# Mutating a nanobody against exodeoxyribonuclease VII small subunit

The target is the small subunit of an archaeal exodeoxyribonuclease VII.

Target sequence: MSDKIPTYTEAVHRLETIVATLERGGMGLDETLKLYEEGADLLRLCKTELSAAEGRLNELQLDEIEAELQAEEQ

Starting nanobody, numbered sequentially along the chain: EVQLQASGGGLVQAGGSLRLSCAASGSTSGILSMAWYRQSPGKERELVAKSAFRRTEYADSVKGRFTISNDAAKNTVDLQMNSLKPEDTAVYYCNAYLFGNPKSSKPGSDVWGQGTQVTVSS

Co-folded model of the target and the binder:
Amino acid sequence: MSDKIPTYTEAVHRLETIVATLERGGMGLDETLKLYEEGADLLRLCKTELSAAEGRLNELQLDEIEAELQAEEQ
Amino acid sequence: EVQLQASGGGLVQAGGSLRLSCAASGSTSGILSMAWYRQSPGKERELVAKSAFRRTEYADSVKGRFTISNDAAKNTVDLQMNSLKPEDTAVYYCNAYLFGNPKSSKPGSDVWGQGTQVTVSS
Repeated sequence: MSDKIPTYTEAVHRLETIVATLERGGMGLDETLKLYEEGADLLRLCKTELSAAEGRLNELQLDEIEAELQAEEQ
Repeated sequence: EVQLQASGGGLVQAGGSLRLSCAASGSTSGILSMAWYRQSPGKERELVAKSAFRRTEYADSVKGRFTISNDAAKNTVDLQMNSLKPEDTAVYYCNAYLFGNPKSSKPGSDVWGQGTQVTVSS
């Protein structure tokens, strides 16, 4: 079994904390850069998961439309 | 705990190649990225290459010559170093970044492997 990256839910929760922390400020440059880089990586993970889910939903909608069109032609 | 095992360093002539390998073991489910850093005497440790979720980054000085690759199933990250130059001489360190606790305002954690010496002779 391959090792897993953070789940979508974990990534979103962590991103919310990162954004709140960066918005508050008051930390050193090194800490700020580390949080920013962590957030960027987590955001890419979230975008990938959302794109995969959206693609599956679109596939289901297309299949249903194709079935409706074929039934109408018969 | 995550542990990193680095290998592949050594002495090579300029223009030559080396491949560094780093394997992560332990509780690896929290790893967000893996990277190679290097440090020359009297200088700060600098990023060489990073692999994070379908993204790779390289220091400008190594672009086109070094390639980072990872195998998520084996939790390994390799650095293929081609066209080596004397200025690439350094101790190379493998790094893994563990994403931070969702409730903590602190950054995640870095885990470092033992350094491996790469020496490029003229």

All structures and binding effects here are computed predictions, not experimental measurements.

## F99M

Q: Does F99M, in CDR3, tend to improve or spoil predicted binding?

A: It tends to improve it. Phe99 packs against the target's Pro6, Arg14 and Glu38. Met99 keeps Pro6 and Arg14 but trades Glu38 for Leu42, so a flexible hydrophobic chain may fit this patch better than a rigid ring. Packing on the target's Asp41 also passes from binder Leu32 to Phe53. This mutant becomes the parent sequence, the best so far, on which new mutations are made and judged.

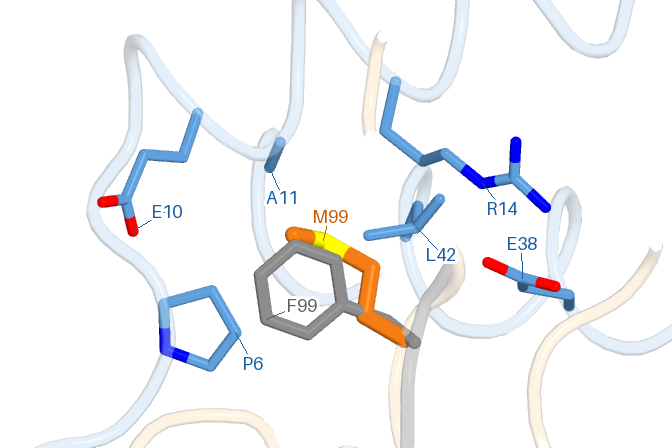
F99M, with the old side chain gray, the new one orange, and target residues including Pro6, Arg14, Glu38 and Leu42 blue. Each close-up shows one of several predicted models, with close polar atoms joined by dashes; a bond that most other predictions lack is treated as absent in the text.

## S29Q

Q: In what direction, if any, would S29Q move predicted binding?

A: It stays about level. Ser29, in CDR1, only grazes the target from Ser2 to Pro6, and the longer glutamine brushes most of the same stretch without gaining a firm hold. The parent sequence stands.

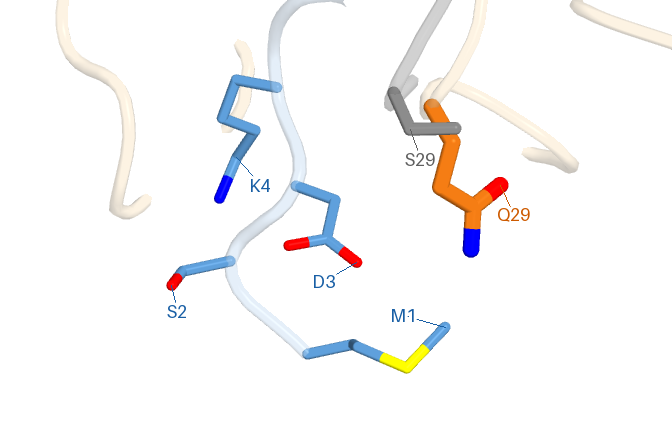
S29Q beside target residues Met1 to Lys4.

## F53Y, M99Q and G100W

Q: Do F53Y, M99Q and G100W together make the nanobody bind better?

A: No, it is predicted to bind far worse, and the mutant is dropped. In the parent sequence, Phe53 of CDR2 rests on the target's Ile5, Asp41 and Leu45, while the Gly100 backbone hydrogen-bonds to its Arg14 and Glu38. The mutant has no reliable placement. Added polarity at 53 and 99 could weaken packing, and tryptophan could crowd the backbone bonds, but we cannot single out a cause.

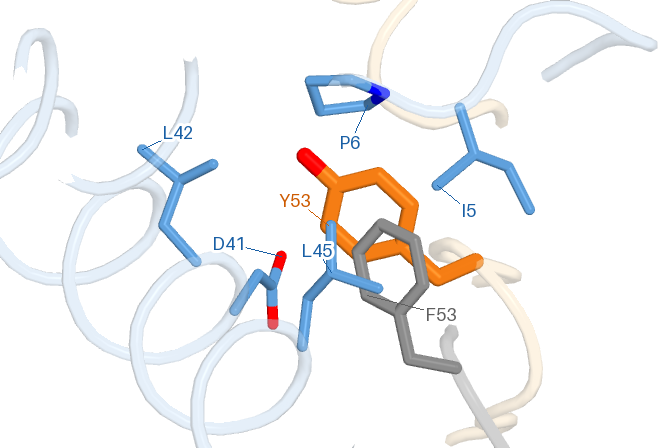
F53Y with the target's Ile5, Pro6, Asp41, Leu42 and Leu45.

## G30R

Q: Would G30R tend to help or harm modelled binding?

A: It seems to do neither. Gly30, in CDR1, lies just within reach of the target's Pro6. Arginine finds no lasting partner, so its charge apparently goes unused. We keep the glycine.

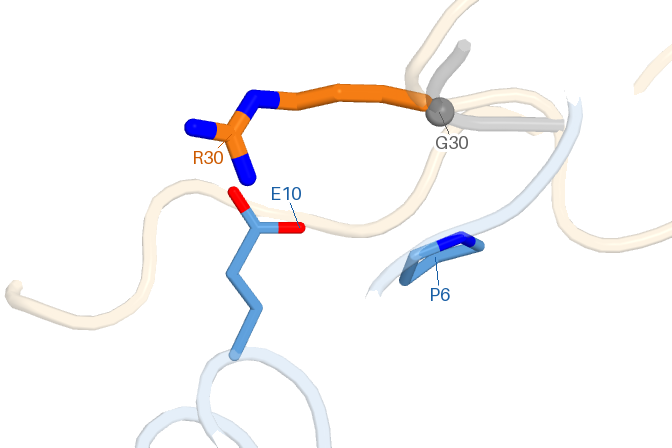
G30R near the target's Pro6 and Glu10.

## K106R

Q: Which way, if any, does K106R shift the expected affinity?

A: It hardly shifts, so Lys106 stays. This CDR3 residue hydrogen-bonds to the target's Arg14 through its backbone, and arginine does the same. The bond does not involve the part we have swapped.

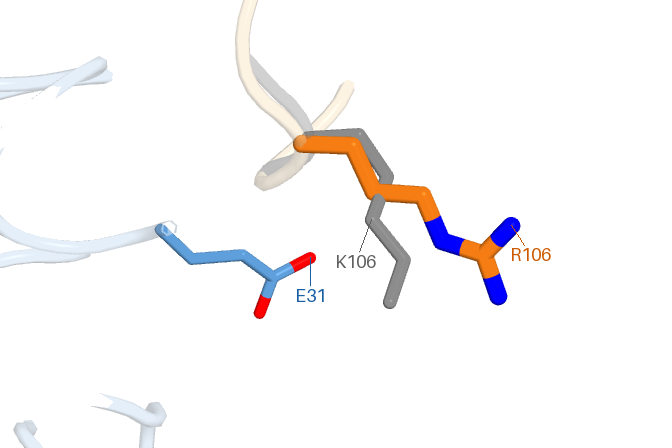
K106R with the target's Glu31.

## G108K

Q: Does G108K strengthen binding?

A: No, predicted binding is far weaker, and the mutation is discarded. The backbone of Gly108, in CDR3, hydrogen-bonds to the target's Glu38. A lysine beside a glutamate sounds attractive, yet no dependable complex emerges. The site probably lacks room for a side chain, or needs a backbone shape that glycine adopts most easily.

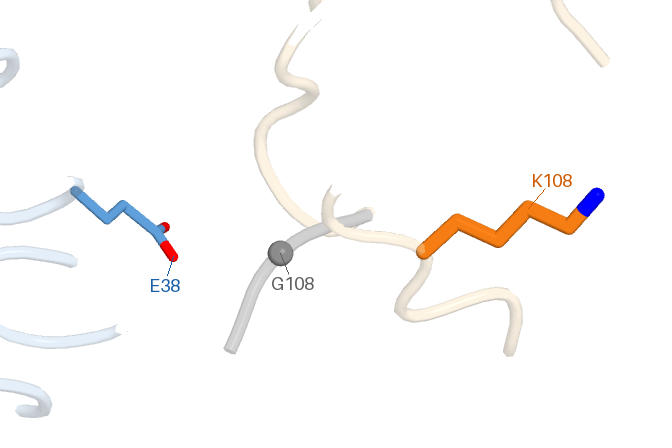
G108K laid onto the parent sequence's pose, beside the target's Glu38.

## G30T

Q: Is G30T likely to improve binding or spoil it?

A: Neither, according to the prediction. Threonine exchanges glycine's faint contact with the target's Pro6 for an equally faint one with Lys4. This seems to be the fringe of the interface, and the parent sequence is unchanged.

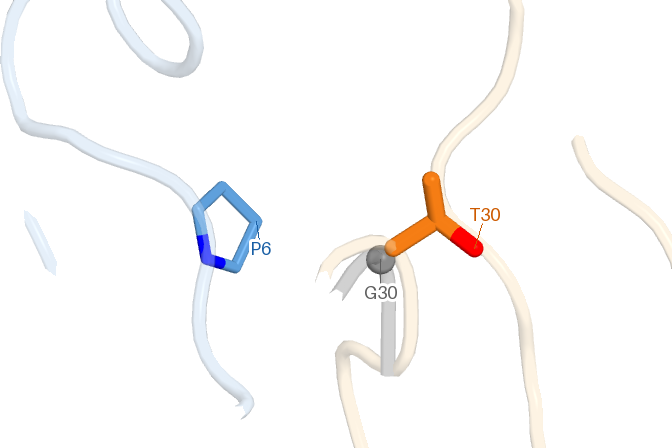
G30T near the target's Pro6.

## K50M

Q: In what direction, if any, would K50M move computed binding?

A: Sharply downward, so Lys50 is retained. This CDR2 lysine forms a salt bridge with the target's Asp41. Methionine is similar in length but uncharged, and the mutant cannot be placed with confidence. We may infer that positive charge is useful opposite this acidic part of the target.

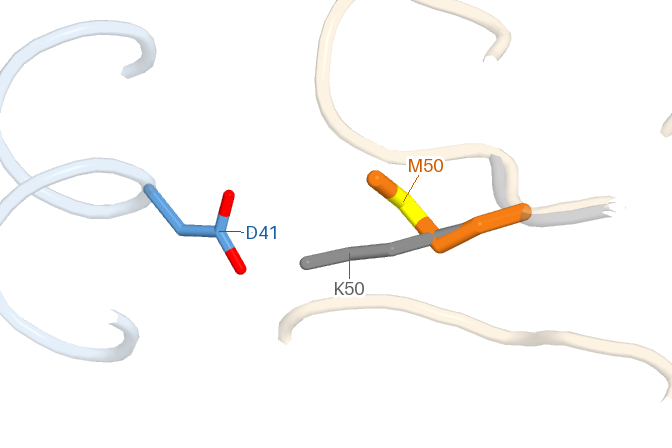
K50M superimposed on the parent sequence's pose, with the target's Asp41.

## G30S

Q: Does G30S make the nanobody bind any better?

A: No, predicted binding stays about the same. Serine skims the target's Lys4 as well as the Pro6 that glycine skims. As with arginine and threonine, nothing firm forms, and the mutation is not kept.

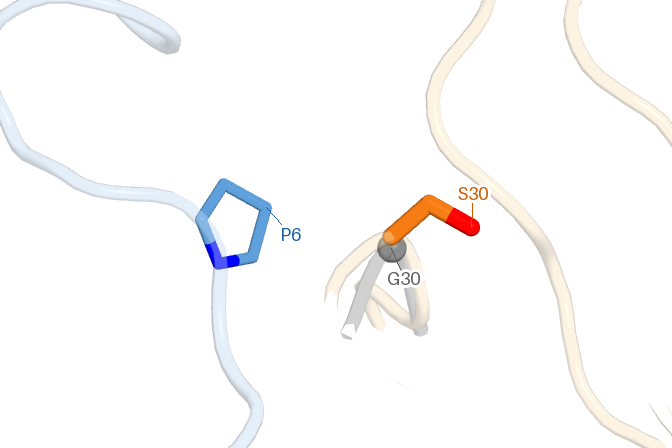
G30S near the target's Pro6.

## T28S, R54P and G108N

Q: Do T28S, R54P and G108N together tend to improve or spoil binding?

A: They are predicted to spoil it badly, and none is kept. Thr28 in CDR1 only brushes the target's Ser2 to Lys4, and Arg54 in CDR2 its Thr48, whereas Gly108 bonds to its Glu38. The mutant finds no trustworthy position. G108K makes us suspect Asn108, but proline could also distort CDR2, and the effects are not separated.

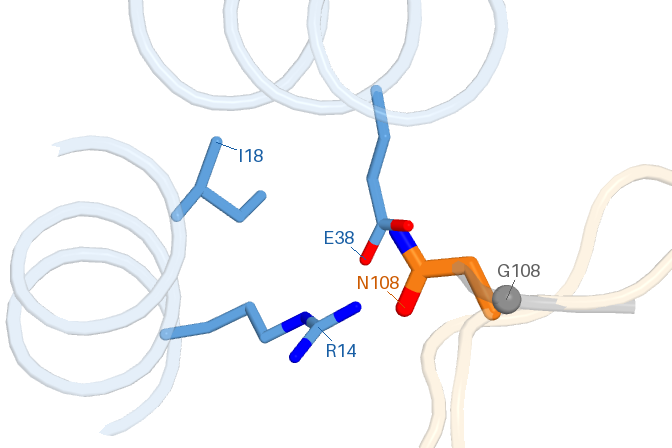
G108N laid onto the parent sequence's pose, with the target's Arg14, Ile18 and Glu38.

## P102D

Q: Where, if anywhere, does P102D take predicted binding?

A: It stays roughly put. Pro102, in CDR3, packs on the target's His13 and Arg14 and makes a backbone hydrogen bond to its Thr17. Aspartate preserves all this but forms no salt bridge with the arginine. Proline's rigidity seems dispensable, though the parent sequence keeps it.

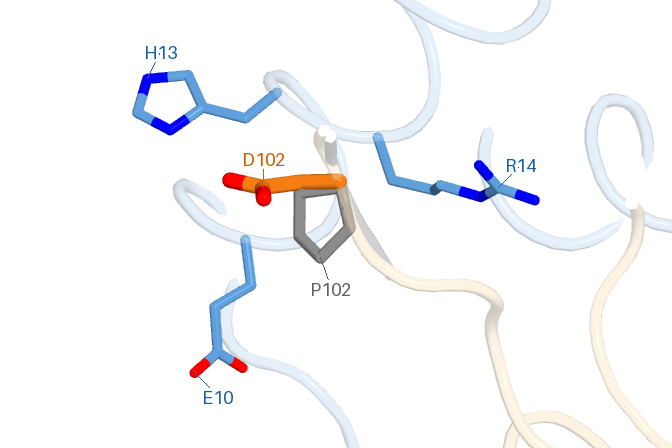
P102D with the target's Glu10, His13 and Arg14.

## I31Y

Q: Does I31Y give tighter binding?

A: No, computed binding is about the same. Ile31, in CDR1, lightly meets the target's Ile5 and Pro6. Tyr31 packs on the target's Lys4, and both it and Gly30 form backbone-to-backbone hydrogen bonds there. However, binder Leu32 loses the target's Glu38, and Phe53 loses Asp41. Gains and losses may cancel, and Ile31 stays.

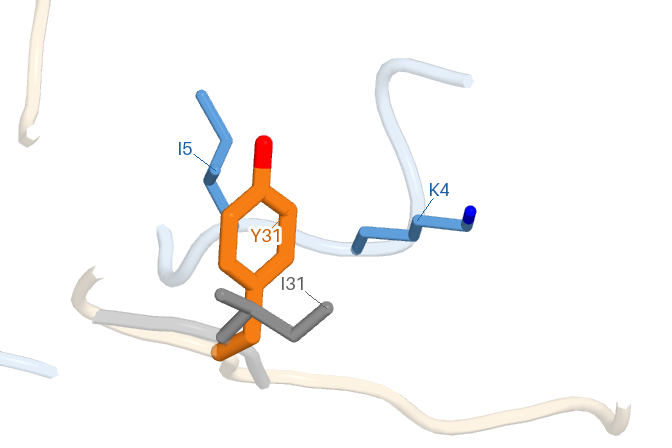
I31Y with the target's Lys4 and Ile5.

## Y97K

Q: Does Y97K tend to improve or spoil the modelled interaction?

A: It tends to improve it, and this mutant becomes the parent sequence. Tyr97, in CDR3, packs on and hydrogen-bonds to the target's Glu38, while Lys97 only grazes Glu37 and Asp41. Meanwhile CDR1 engages the target's Lys4, through packing by Thr28 and backbone hydrogen bonds from Gly26 and Ile31. Binder Leu32 loses Glu38, Pro102 loses Arg14, and Lys50 loses its salt bridge to Asp41.

The gain may come from this resettling, or from extra positive charge facing an acidic helix. Notice that the Lys50 bridge proves dispensable here, so K50M may reflect more than the loss of that bond.

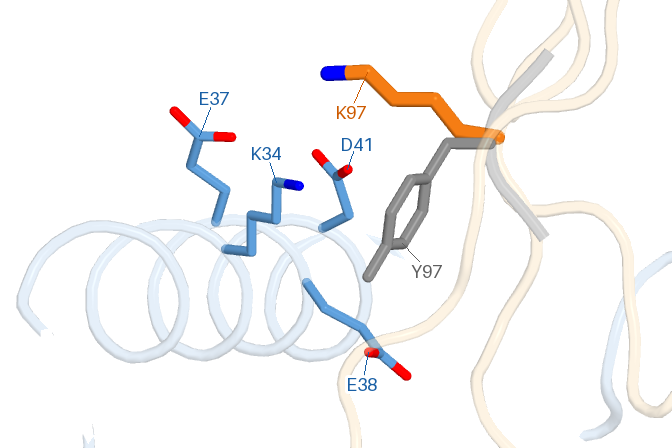
Y97K with the target's Lys34, Glu37, Glu38 and Asp41.

## K106E

Q: In what direction, if any, would K106E move the expected affinity?

A: In no clear direction. Even with the charge reversed, the backbone hydrogen bond to the target's Arg14 survives. Lysine, arginine and glutamate all serve, suggesting that charge matters little here. The parent sequence stands.

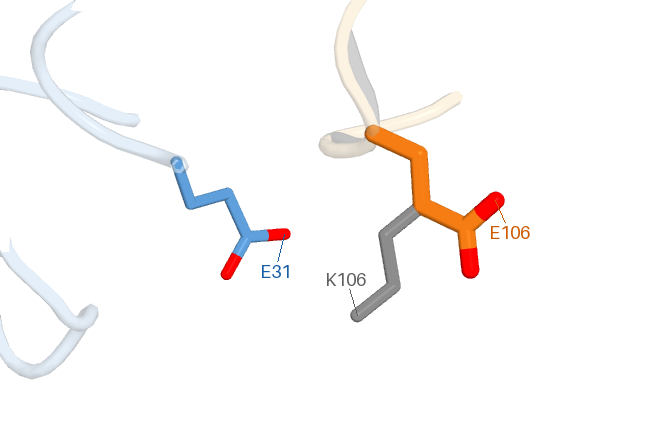
K106E with the target's Glu31.

## G108A

Q: Does G108A make for better binding?

A: No, predicted binding is worse, and Gly108 stays. Alanine loses the backbone hydrogen bond to the target's Glu38, leaving only glancing contact with Glu38 and Arg14. New packing of binder Met99 on the target's Glu10 does not compensate. That even a methyl group costs something supports the idea that this site needs glycine's size or flexibility.

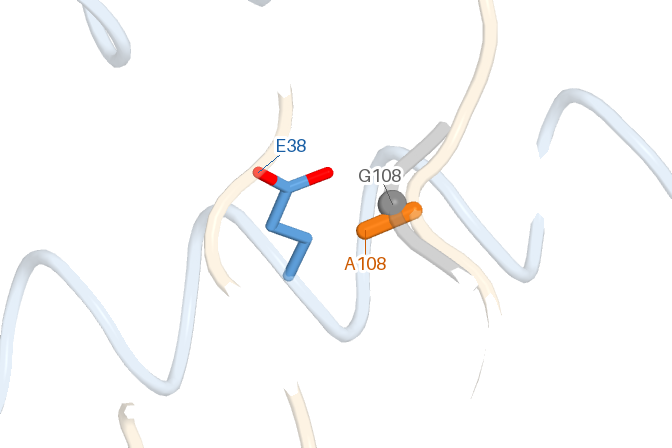
G108A beside the target's Glu38.

## T28I, P102L and K106E

Q: Taken together, do T28I, P102L and K106E tend to improve or spoil binding?

A: They are predicted to improve it, and all three enter the parent sequence. Leu102 keeps the backbone bond to the target's Thr17 and adds packing on Glu10 and Arg14, whose side chains have nonpolar stems that a leucine can rest on. Ile28 holds the target's Lys4 more loosely than threonine, and Glu106 keeps its backbone bond to Arg14.

Elsewhere, binder Arg54 gains a salt bridge with the target's Glu49, and binder Arg55 no longer sits near the like-charged Arg44. Gly26 lets go of the target's Lys4, and Phe53 of Ile5. K106E alone changes little, so Leu102 is a plausible contributor, but its effect is not separated from that of Ile28.

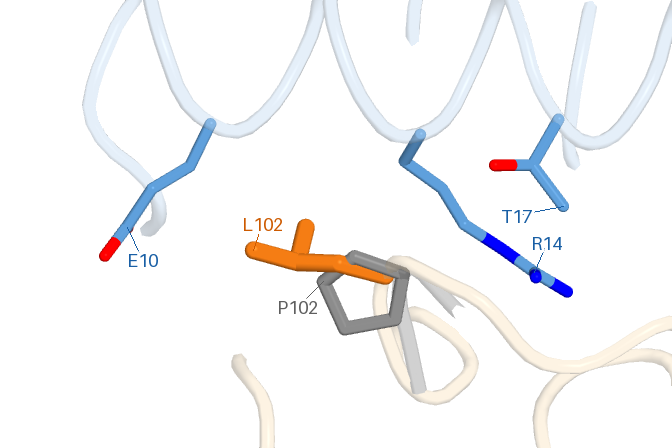
P102L with the target's Glu10, Arg14 and Thr17.

## L102W

Q: Which way, if any, would L102W move predicted binding?

A: Downward, so leucine stays. Tryptophan keeps the target's Arg14 and Thr17 but packs on His13 in place of Glu10. Binder Phe53 picks up the target's Ile5, and Met99 its Glu10, without making up the difference. The large, rigid ring may fit this helical surface less well than leucine.

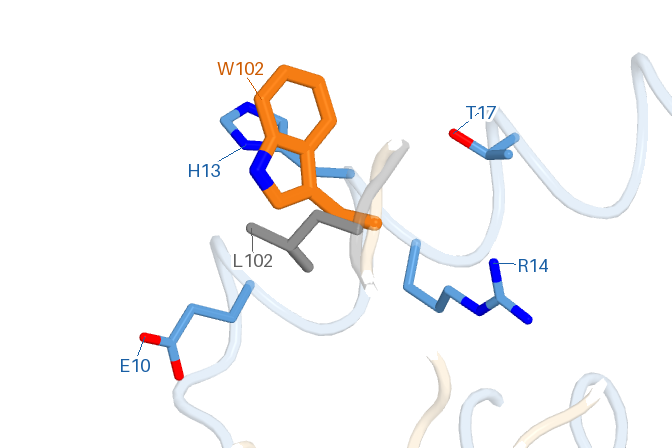
L102W with the target's Glu10, His13, Arg14 and Thr17.

## N101D

Q: Does N101D raise the affinity?

A: No, the computed affinity stays about the same. Asn101, in CDR3, reaches the target's Arg14 with a backbone hydrogen bond, and aspartate does likewise. The added negative charge yields no salt bridge, and we keep asparagine.

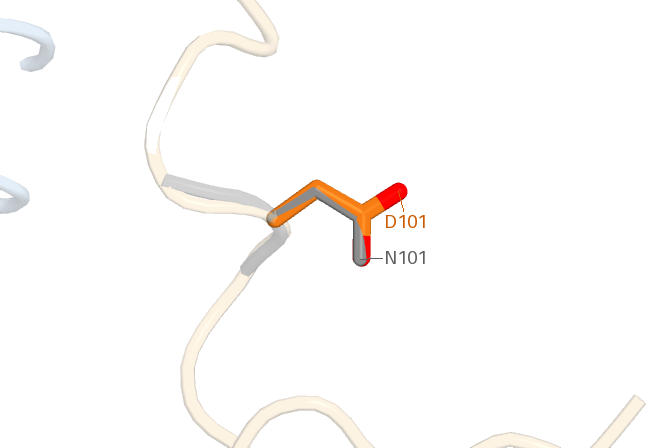
N101D, with no target residue close enough to be drawn.

## S104I

Q: Does S104I tend to improve or spoil predicted binding?

A: It spoils it severely, and Ser104 stays. The backbone hydrogen bond from this CDR3 position to the target's Arg14 survives. Binder Phe53 and Met99 even gain packing on the target's Ile5 and Glu10, although Arg55 again approaches the like-charged Arg44. These contacts do not explain so large a loss. Perhaps a branched hydrophobic residue strains a loop that suits a small polar one.

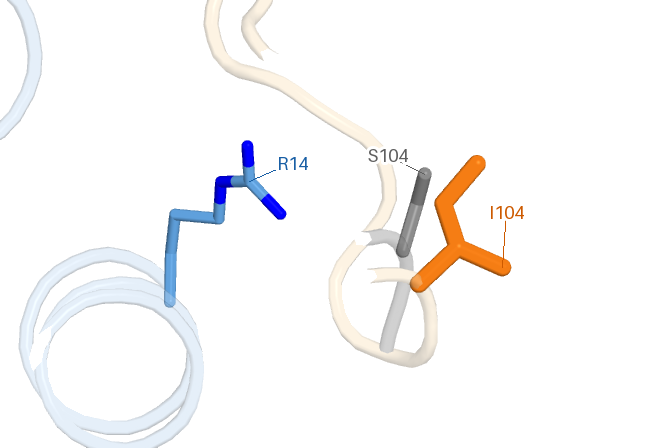
S104I with the target's Arg14.

## The resulting nanobody

The best design carries T28I, Y97K, F99M, P102L and K106E. It is predicted to bind far better than the starting nanobody, with a confidently modelled interface.

Final sequence: EVQLQASGGGLVQAGGSLRLSCAASGSISGILSMAWYRQSPGKERELVAKSAFRRTEYADSVKGRFTISNDAAKNTVDLQMNSLKPEDTAVYYCNAKLMGNLKSSEPGSDVWGQGTQVTVSS

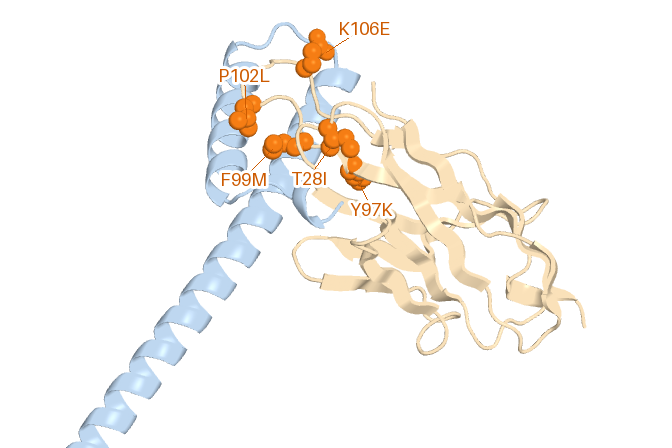
The whole final complex, with the target pale blue, the binder pale orange and the side chains that differ from the start as orange spheres.

## What this target wants from a binder

The predictions favor a CDR3 that grips the target's helices through its backbone. Binder positions 101, 104 and 106 hydrogen-bond to the target's Arg14, position 102 to Thr17, and Gly100 and Gly108 to Glu38. Glycine is preferred at 108 and serine over isoleucine at 104, while 101 and 106 tolerate changes of charge.

Around these bonds, the predictions favor medium-sized hydrophobic side chains: methionine at 99 against the target's Pro6, Arg14 and Leu42, and probably leucine at 102 against Glu10 and Arg14. Lysines at 50 and 97 suit the acidic face around the target's Asp41, even without a salt bridge.

In the final model, binder Phe53 covers the target's Asp41, Arg44, Leu45 and Thr48, and Arg54 pairs with Glu49. Leu32 rests on the target's Pro6 and Leu42, and Pro107 on its Lys34 and Leu35. Ile31 holds the target's Lys4 and joins nearby framework residues around its Met1. The worth of these contacts is not individually established.

The substitutions tried at binder positions 29 to 31 offer little. The predictions argue against any side chain at 108, an uncharged methionine at 50, tryptophan at 102 and isoleucine at 104.